# Fitting a helical minibinder to FliW

This site on the flagellar assembly factor FliW, from Eubacteriales, poses a mixed chemical problem. Aromatic and aliphatic side chains offer greasy surface to bury, but many lie in loops, among charges and backbone groups that need polar partners once water is displaced.

Target sequence: MEIMTRDFGKVNIDESKIFNFPSGLFAFEECRQFALLSPLGDGVYPMWLQSTENVTPCFIVFDPAIIDGAYKITLNSSEKKLLKINDSSNVRCLSIAVVPEDYKKTTVNMKCPIVINSDENLAAQVILPEKYEIRLPIYVDKGAK

Starting binder: MDAEEVLKEVAKLMSEDPEFRKAVEKFLKRYFKYKKENGKKIDYVDIIKILALMIFIYYLENR

Backbone model:
């Protein structure tokens, strides 16, 4: 599929990287299909979650496990049904970064990740029951401690 | 980090790690290609934002 992207122009995307969002994203519930771009190389973060229909919205995403090695998700039955997740499913998480003009104020939403069933190309943004930060700062002053 | 500190750190990591260098080169090549081909102005703030993220991820992955 060829799509127009916010940051990289026209890009040919393999269909395995295109995900259907039955409920869209928070604040973008009408946007039901996104492509996961890896312009830095396969498997290299950050990645871009790009609407396939328009150049916006487009989100910078991380693997939350890179940030928190103990990161754990718990999905309820409704979320598992929505995503067709069972015990054998290949499940992946992405965290949305908010990158303001002042980079030092960048935060990552660890509380509301995107959960992907890679086998079904289905995704949804969920609110985790675990105690994670919605706006986790990633540029922490090491000298403050 | 300010922009000068980001660029200095990128240069350092590019010299030390070939995989980091490849990732930076791919990003810059694809970003500049798009901007040049469409007559768009290059926004160095956007570049610094992404480079800062790449540095941060690098240190998290290599801690």
């Amino acid at each position: 599929m060829e799509i127009m992207t916010r940051d990289f122009g026209k890009v040919n995307i393999d269909e395995s990287k295109i995900f259907n969002f039955p409920s869209g994203l928070f604040a973008f519930e009408e946007c039901r299909q996104f492509a996961l771009l890896s312009p830095l190389g396969d498997g290299v973060y950050p990645m871009w979650l790009q609407s396939t229909e328009n150049v916006t919205p487009c989100f910078i995403v991380f693997d939350p496990a890179i940030i928190d090695g103990a990161y754990k998700i718990t999905l309820n039955s409704s979320e598992k049904k929505l995503l067709k997740i069972n015990d054998s499913s290949n499940v992946r998480c992405l965290s949305i970064a908010v990158v303001p003009e002042d980079y030092k104020k960048t935060t990552v939403n660890m509380k509301c990740p995107i959960v992907i069933n890679s086998d079904e190309n289905l995704a949804a943004q969920v609110i985790l029951p675990e105690k994670y930060e919605i706006r986790l700062p990633i540029y922490v002053d090491k000298g403050a401690k | 980090m300010d922009a000068e500190e980001v660029l200095k750190e990128v240069a350092k990591l590019m010299s030390e790690d070939p995989e980091f260098r490849k990732a930076v080169e791919k990003f810059l090549k694809r970003y500049f290609k798009y901007k040049k081909e469409n007559g768009k102005k290059i926004d160095y703030v956007d570049i610094i934002k992404i480079l800062a993220l790449m540095i941060f991820i690098y240190y998290l992955e290599n801690r």

The 63-residue binder docked through its second and third helices. Helix 2 lay against target Phe8, Pro39 and Leu40, while helix 3 ran from target Tyr103 past Trp48 and Phe62 to Ile66 and Ile67. Every structure and outcome here was predicted by computation, and no binding was measured. Each mutant carried swaps in the parent, meaning the best binder up to that point.

## 1. Tyr34Phe + Phe56Ile

Tyr34Phe + Phe56Ile was predicted to impair binding. Both smaller side chains kept their target partners, Asp7 to Gly9 for position 34 and Ile138 and Tyr139 for position 56. Elsewhere, binder Arg63 gained a hydrogen bond, but Ala52 lost its bond to target Tyr139, and packing against target Trp48 and Ile60 thinned, suggesting a poorer overall fit.

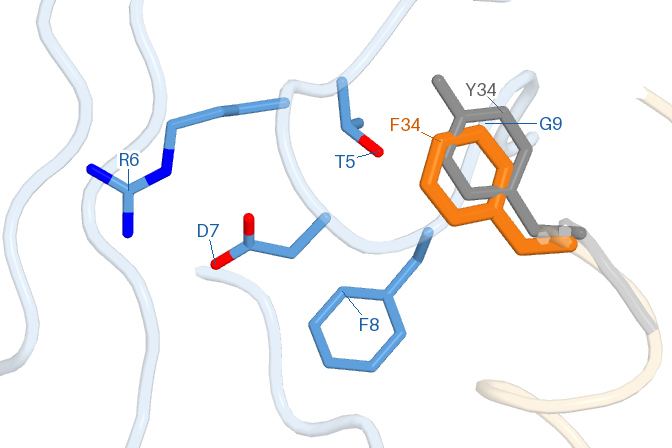
Tyr34Phe beside target Asp7, Phe8 and Gly9, with the old side chain gray, the new one orange and target residues blue. Only one of the repeated predictions is pictured each time, with dashes for its possible hydrogen bonds; the discussion ignores those that don't recur across predictions.

## 2. Met1Tyr + Tyr34Leu

Computed binding went down with Met1Tyr + Tyr34Leu, and the mutant could not be placed reliably. Terminal Met1 had only grazed target Lys104, whereas Tyr34 in helix 2 had covered the target's Phe8 loop, making the lost ring the likelier cause.

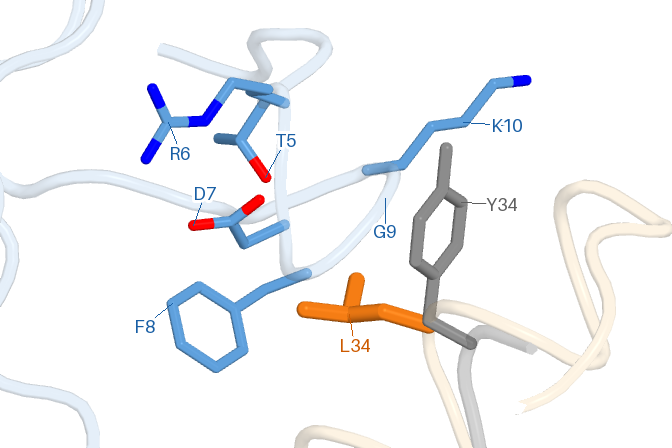
Tyr34Leu overlaid on the parent's pose, near target Asp7, Phe8 and Gly9.

## 3. Asp2Glu + Lys26Glu

The calculation strongly disfavored Asp2Glu + Lys26Glu, and no dependable complex emerged. Asp2 had merely brushed target Lys104, while Lys26 in helix 2 had rested on target Leu40. Glutamate at 26 reversed the charge and offered less hydrocarbon to that leucine, which may have mattered.

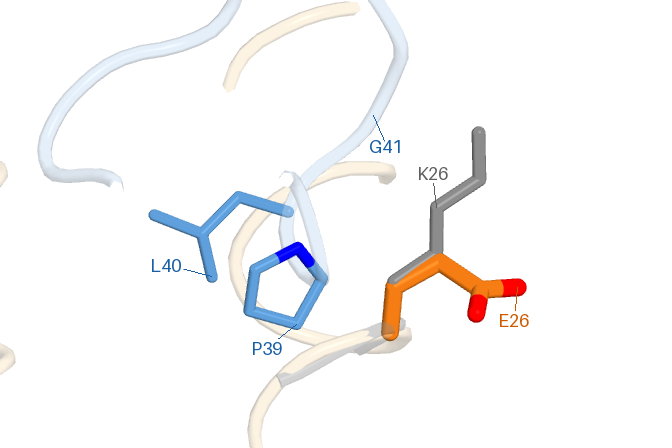
Lys26Glu beside target Pro39, Leu40 and Gly41.

## 4. Tyr31Asn + Ala52Ile

Tyr31Asn + Ala52Ile was predicted to be highly deleterious, leaving the docking uncertain. Tyr31 had skimmed target Asp7 and Phe8, and the Ala52 backbone had hydrogen-bonded to target Tyr139. Asparagine might have destabilized helix 2, or beta-branched isoleucine might have sat awkwardly in helix 3.

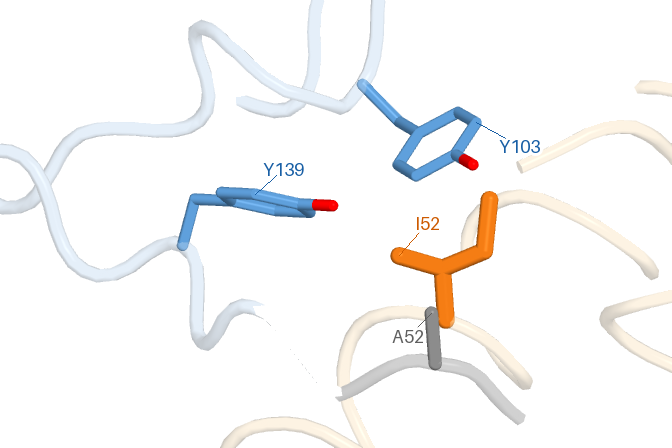
Ala52Ile with target Tyr103 and Tyr139.

## 5. Met1Trp + Lys26Arg

Met1Trp + Lys26Arg was predicted to be neutral and was not kept. Arg26 preserved the positive charge and the packing on target Leu40, adding a hydrogen bond to that residue's backbone and contact with neighboring Gly41. The Trp1 backbone bonded to target Tyr103, while binder Leu53 left target Ile60. The extra hydrogen bonds brought no net advantage.

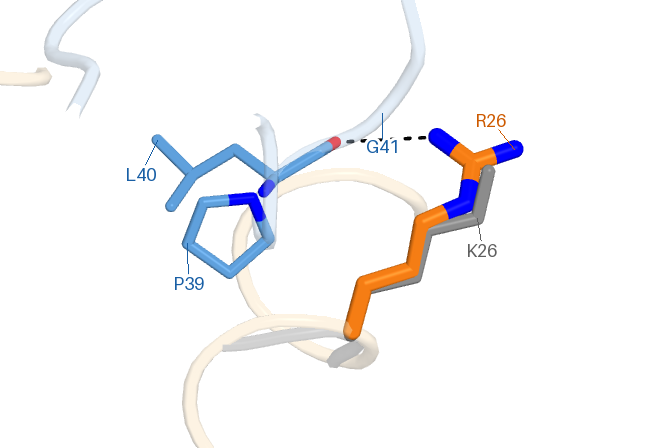
Lys26Arg beside target Pro39, Leu40 and Gly41.

## 6. Tyr44Phe + Ile48Met

The helix 3 pair Tyr44Phe + Ile48Met was predicted to be harmful. Position 44 had no lasting target contact either way, and Met48 still met target Tyr103. Across in helix 2, however, Phe27 came off target Trp48 and Arg30 off target Phe8, so the cost may have been indirect.

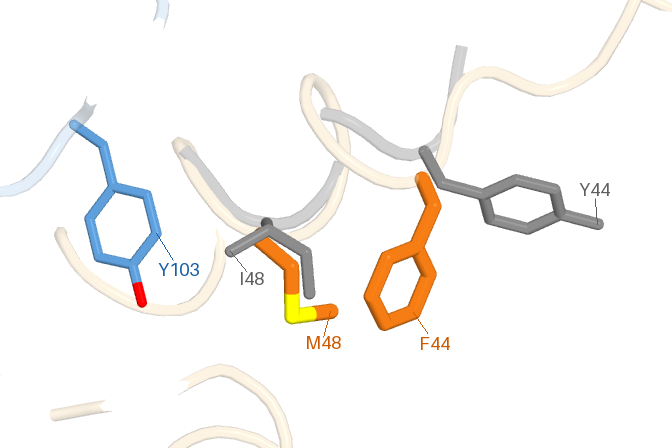
Ile48Met + Tyr44Phe with target Tyr103.

## 7. Tyr34Glu + Ala52Leu

With Tyr34Glu + Ala52Leu, computed binding fell sharply, and no trustworthy pose remained. Glutamate replaced the ring lying on target Phe8 with a negative charge near target Asp7, a plausible repulsion. The effect of Leu52, near target Tyr139, could not be separated from this.

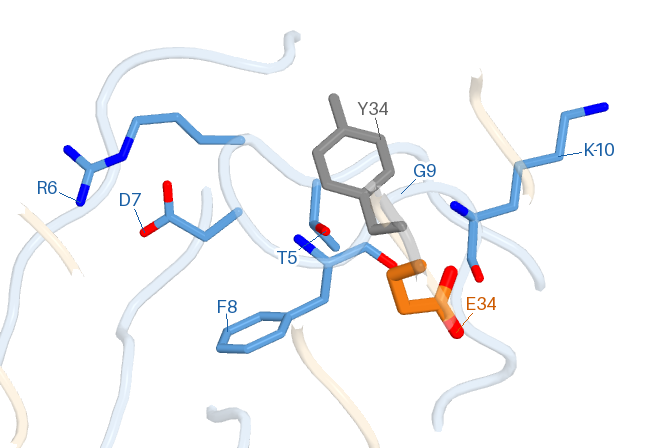
Tyr34Glu facing target Asp7, Phe8 and Gly9.

## 8. Arg30Tyr + Ile50Glu

Arg30Tyr + Ile50Glu was predicted to impair binding severely, with no clear docking geometry. Arg30 had lain against target Phe8 and Pro39 and bonded to the proline's backbone, a reach tyrosine would struggle to copy. Ile50 had leaned on target Trp48, where a carboxylate would probably be costly to bury.

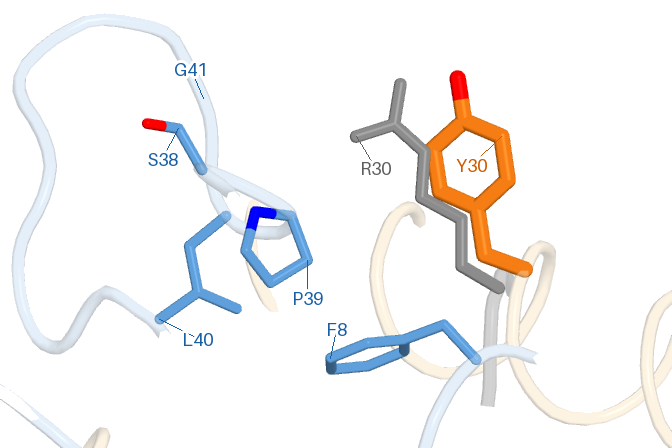
Arg30Tyr among target Phe8, Ser38 and Pro39.

## 9. Met1Glu + Met54Asn

Met1Glu + Met54Asn was heavily disfavored by the calculation, which could not settle on a complex. Met1 was peripheral, but Met54 in helix 3 had covered target Leu40. A short, polar asparagine was probably a poor partner for that hydrophobic spot.

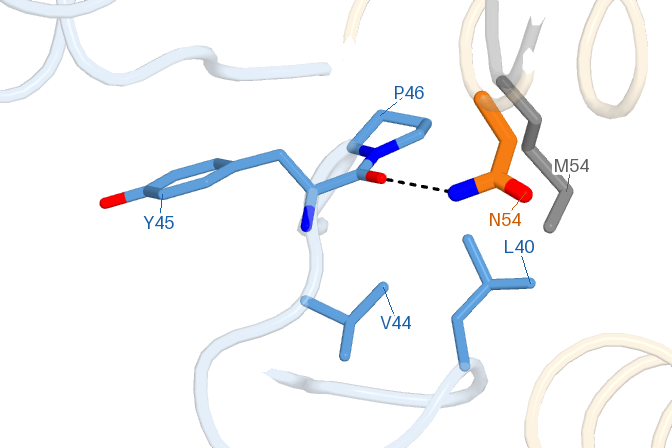
Met54Asn near target Leu40, Tyr45 and Pro46.

## 10. Tyr31Phe + Tyr44Gly

Tyr31Phe + Tyr44Gly lowered computed binding. Both new residues only brushed the loop around target Asp7. Meanwhile binder Arg30 lost its hydrogen bond to target Pro39, and helix 3 lost packing on target Tyr103 and Ile60. Flexible glycine may have loosened that helix.

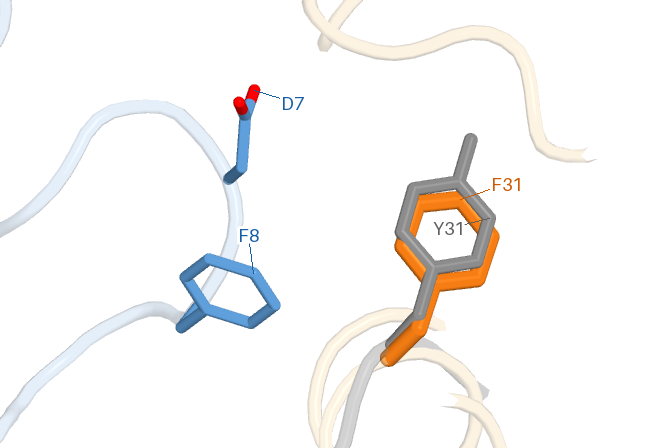
Tyr31Phe beside target Asp7 and Phe8.

## 11. Lys26Tyr + Ile57Phe

Lys26Tyr + Ile57Phe was predicted to be very harmful and yielded no reliable pose. Ile57 had nestled among target Tyr45, Pro46 and Phe62, where a phenyl ring may not have fitted. Losing the flexible, positive side chain beside target Leu40 could also have contributed.

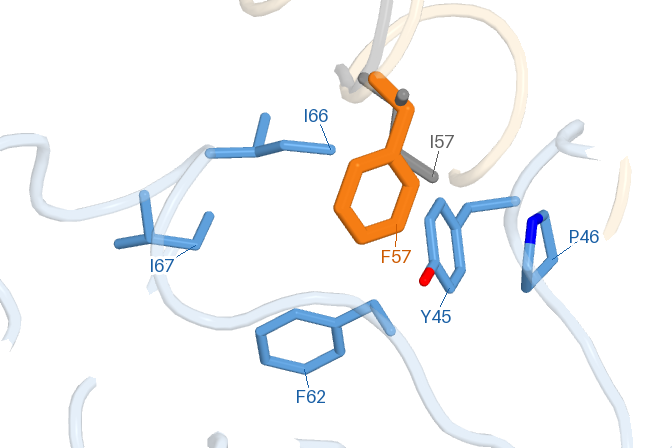
Ile57Phe among target Tyr45, Pro46 and Phe62.

## 12. Asp2Phe + Phe56Leu

The calculation disfavored Asp2Phe + Phe56Leu, leaving its placement in doubt. Asp2 had hardly engaged the target, whereas Phe56 had rested against target Ile138 and Tyr139. Together with mutant 1, this hinted that position 56 preferred a ring, although neither mutant changed it alone.

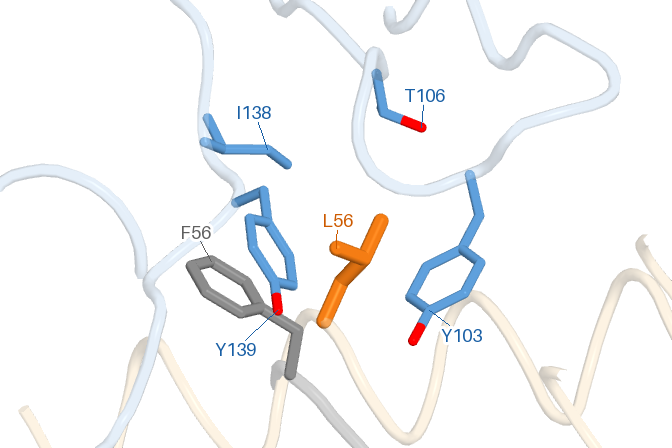
Phe56Leu near target Ile138 and Tyr139.

## 13. Ala11Leu + Asp46His

Ala11Leu + Asp46His was predicted to improve binding, and this mutant replaced the starting design as parent. Asp46 in helix 3 had lacked a steady partner, but histidine packed against target Asp7 and hydrogen-bonded to it, plausibly also relieving repulsion between acids. Binder Lys49 gained a bond to the backbone of target Pro100, while binder Leu53 left target Ile60. Leu11 in helix 1 stayed off the interface, so any contribution from it was probably indirect.

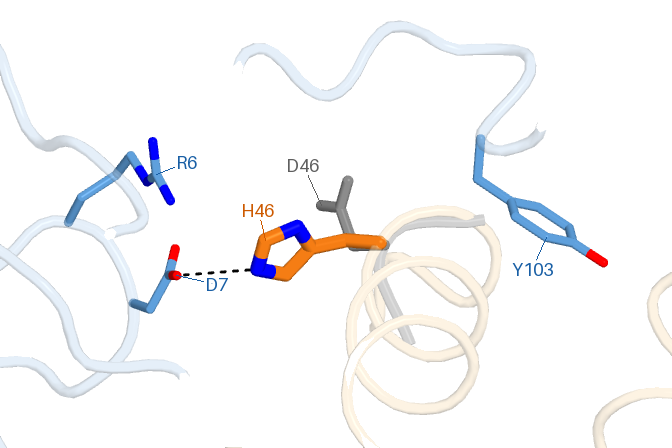
Asp46His with target Arg6, Asp7 and Tyr103.

## 14. Asp2Ser + Met54Ile

Computed binding went up with Asp2Ser + Met54Ile, and both swaps were carried forward. Ile54 kept methionine's contact with target Leu40 and added target Pro46, while Ser2 stayed marginal. Helix 2 also resettled: Ala23 replaced Lys26 against target Leu40, and binder Phe27 gained packing and a backbone-to-backbone bond with target Pro39. The bond to target Pro100 disappeared. Compact, hydrophobic isoleucine may have let the Leu40 loop sit more snugly.

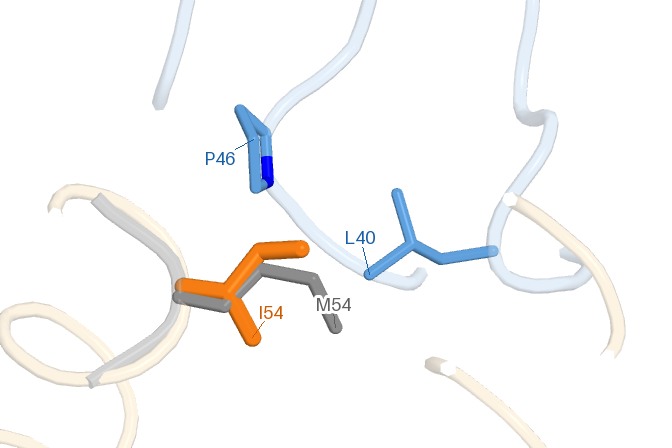
Met54Ile beside target Leu40 and Pro46.

## 15. Ala3Pro + Ala52Phe

Ala3Pro + Ala52Phe was predicted to be beneficial and became the parent. Ala52 had touched target Tyr103 and Tyr139, and phenylalanine spread across both as well as target Lys104 and Ile138. Target Tyr139 gave up its bonds to the binder backbone at 52 and 53 and its contact with binder Phe56, bonding instead to the backbone of binder Met1. Pro3 only grazed target Tyr103. Burying the ring probably helped, and bulk at 52 alone seemed unlikely to explain mutants 4 and 7.

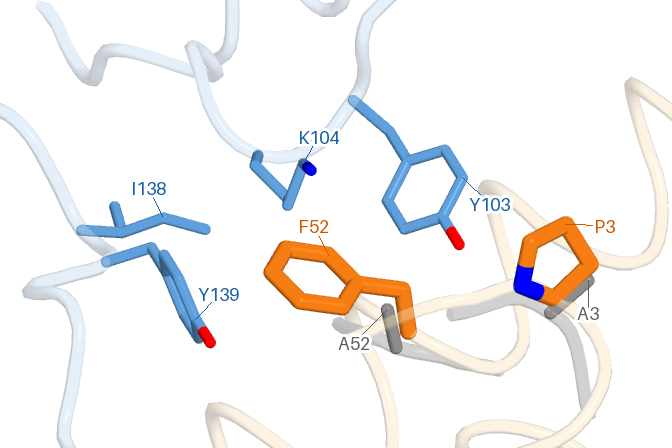
Ala52Phe + Ala3Pro with target Tyr103, Lys104, Ile138 and Tyr139.

## 16. Lys36Glu + Leu60Arg

Lys36Glu + Leu60Arg was predicted to be deleterious. Arg60, late in helix 3, retained leucine's packing on target Ile66 and Ile67 and added hydrogen bonds to their backbones, while position 36 remained off the interface. The contacts did not explain the result, although desolvating arginine or reversing the charge at 36 could have carried a cost.

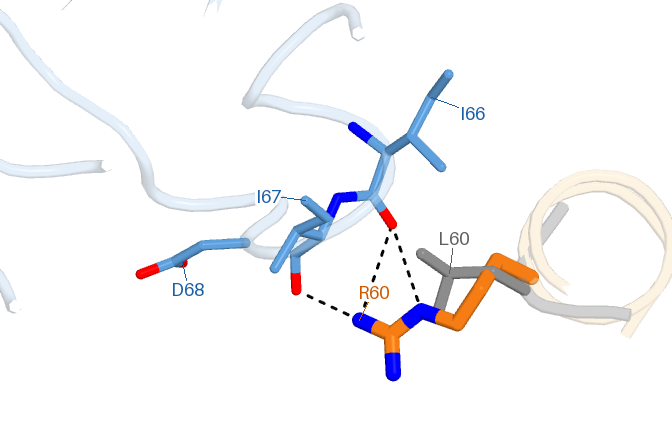
Leu60Arg beside target Ile66, Ile67 and Asp68.

## 17. Phe52Ala + Ile54Met

Phe52Ala + Ile54Met, which restored two starting residues, was disfavored by the calculation. Ala52 held only target Tyr103, Met54 lost target Pro46, and hydrogen bonds to target Ser38, Pro39 and Tyr139 dropped away despite some new packing elsewhere. Because binder Ser2 and Pro3 remained, this supported Phe52 and Ile54 as a pair without dividing the credit.

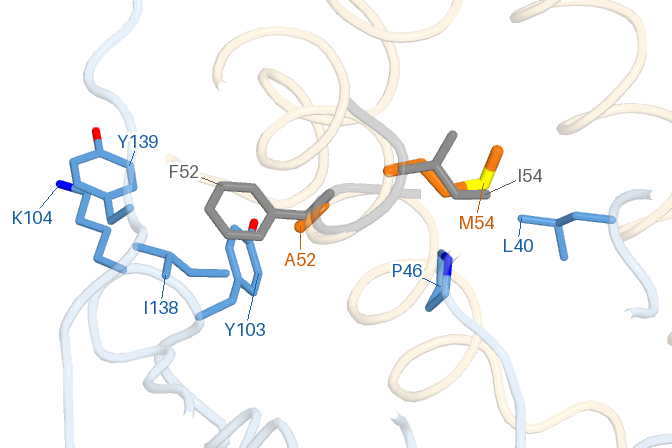
Phe52Ala + Ile54Met with target Leu40, Pro46, Tyr103 and Tyr139.

## The resulting design and the site's preferences

Mutant 15 was the best overall, with predicted binding far better than at the start and a confidently modelled interface. It carried Asp2Ser + Ala3Pro + Ala11Leu + Asp46His + Ala52Phe + Met54Ile.

Final binder: MSPEEVLKEVLKLMSEDPEFRKAVEKFLKRYFKYKKENGKKIDYVHIIKILFLIIFIYYLENR

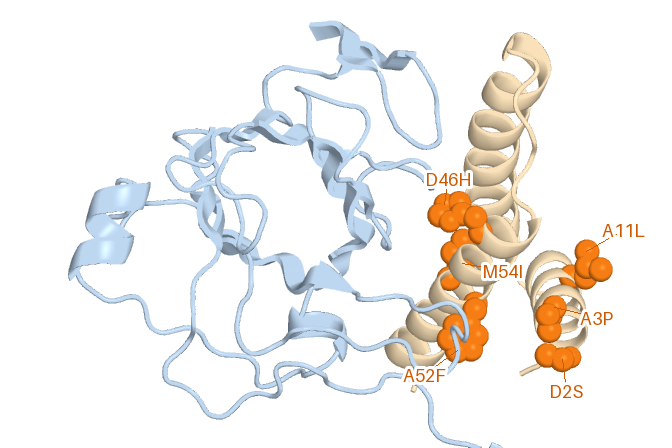
The final complex, with the target pale blue, the binder pale orange and side chains changed from the start as orange spheres.

The predictions favored a hydrophobic face on helix 3, with an aromatic ring at 52 against target Tyr103 and Tyr139, isoleucine at 54 against target Leu40 and Pro46, and phenylalanine retained at 56. Aliphatic residues at binder positions 48, 50, 53, 57 and 60 completed that face, and His46 supplied a polar partner for target Asp7. On helix 2, they favored keeping Phe27, Arg30 and Tyr34 around target Phe8 and Pro39, with lysine or arginine at 26.

Because the swaps came in pairs, the warnings were tentative. The calculation disfavored mutants with acids at binder positions 26, 34 or 50, a small polar residue at 54, glycine at 44, a ring at 57, or aliphatic replacements for the rings at 34 and 56.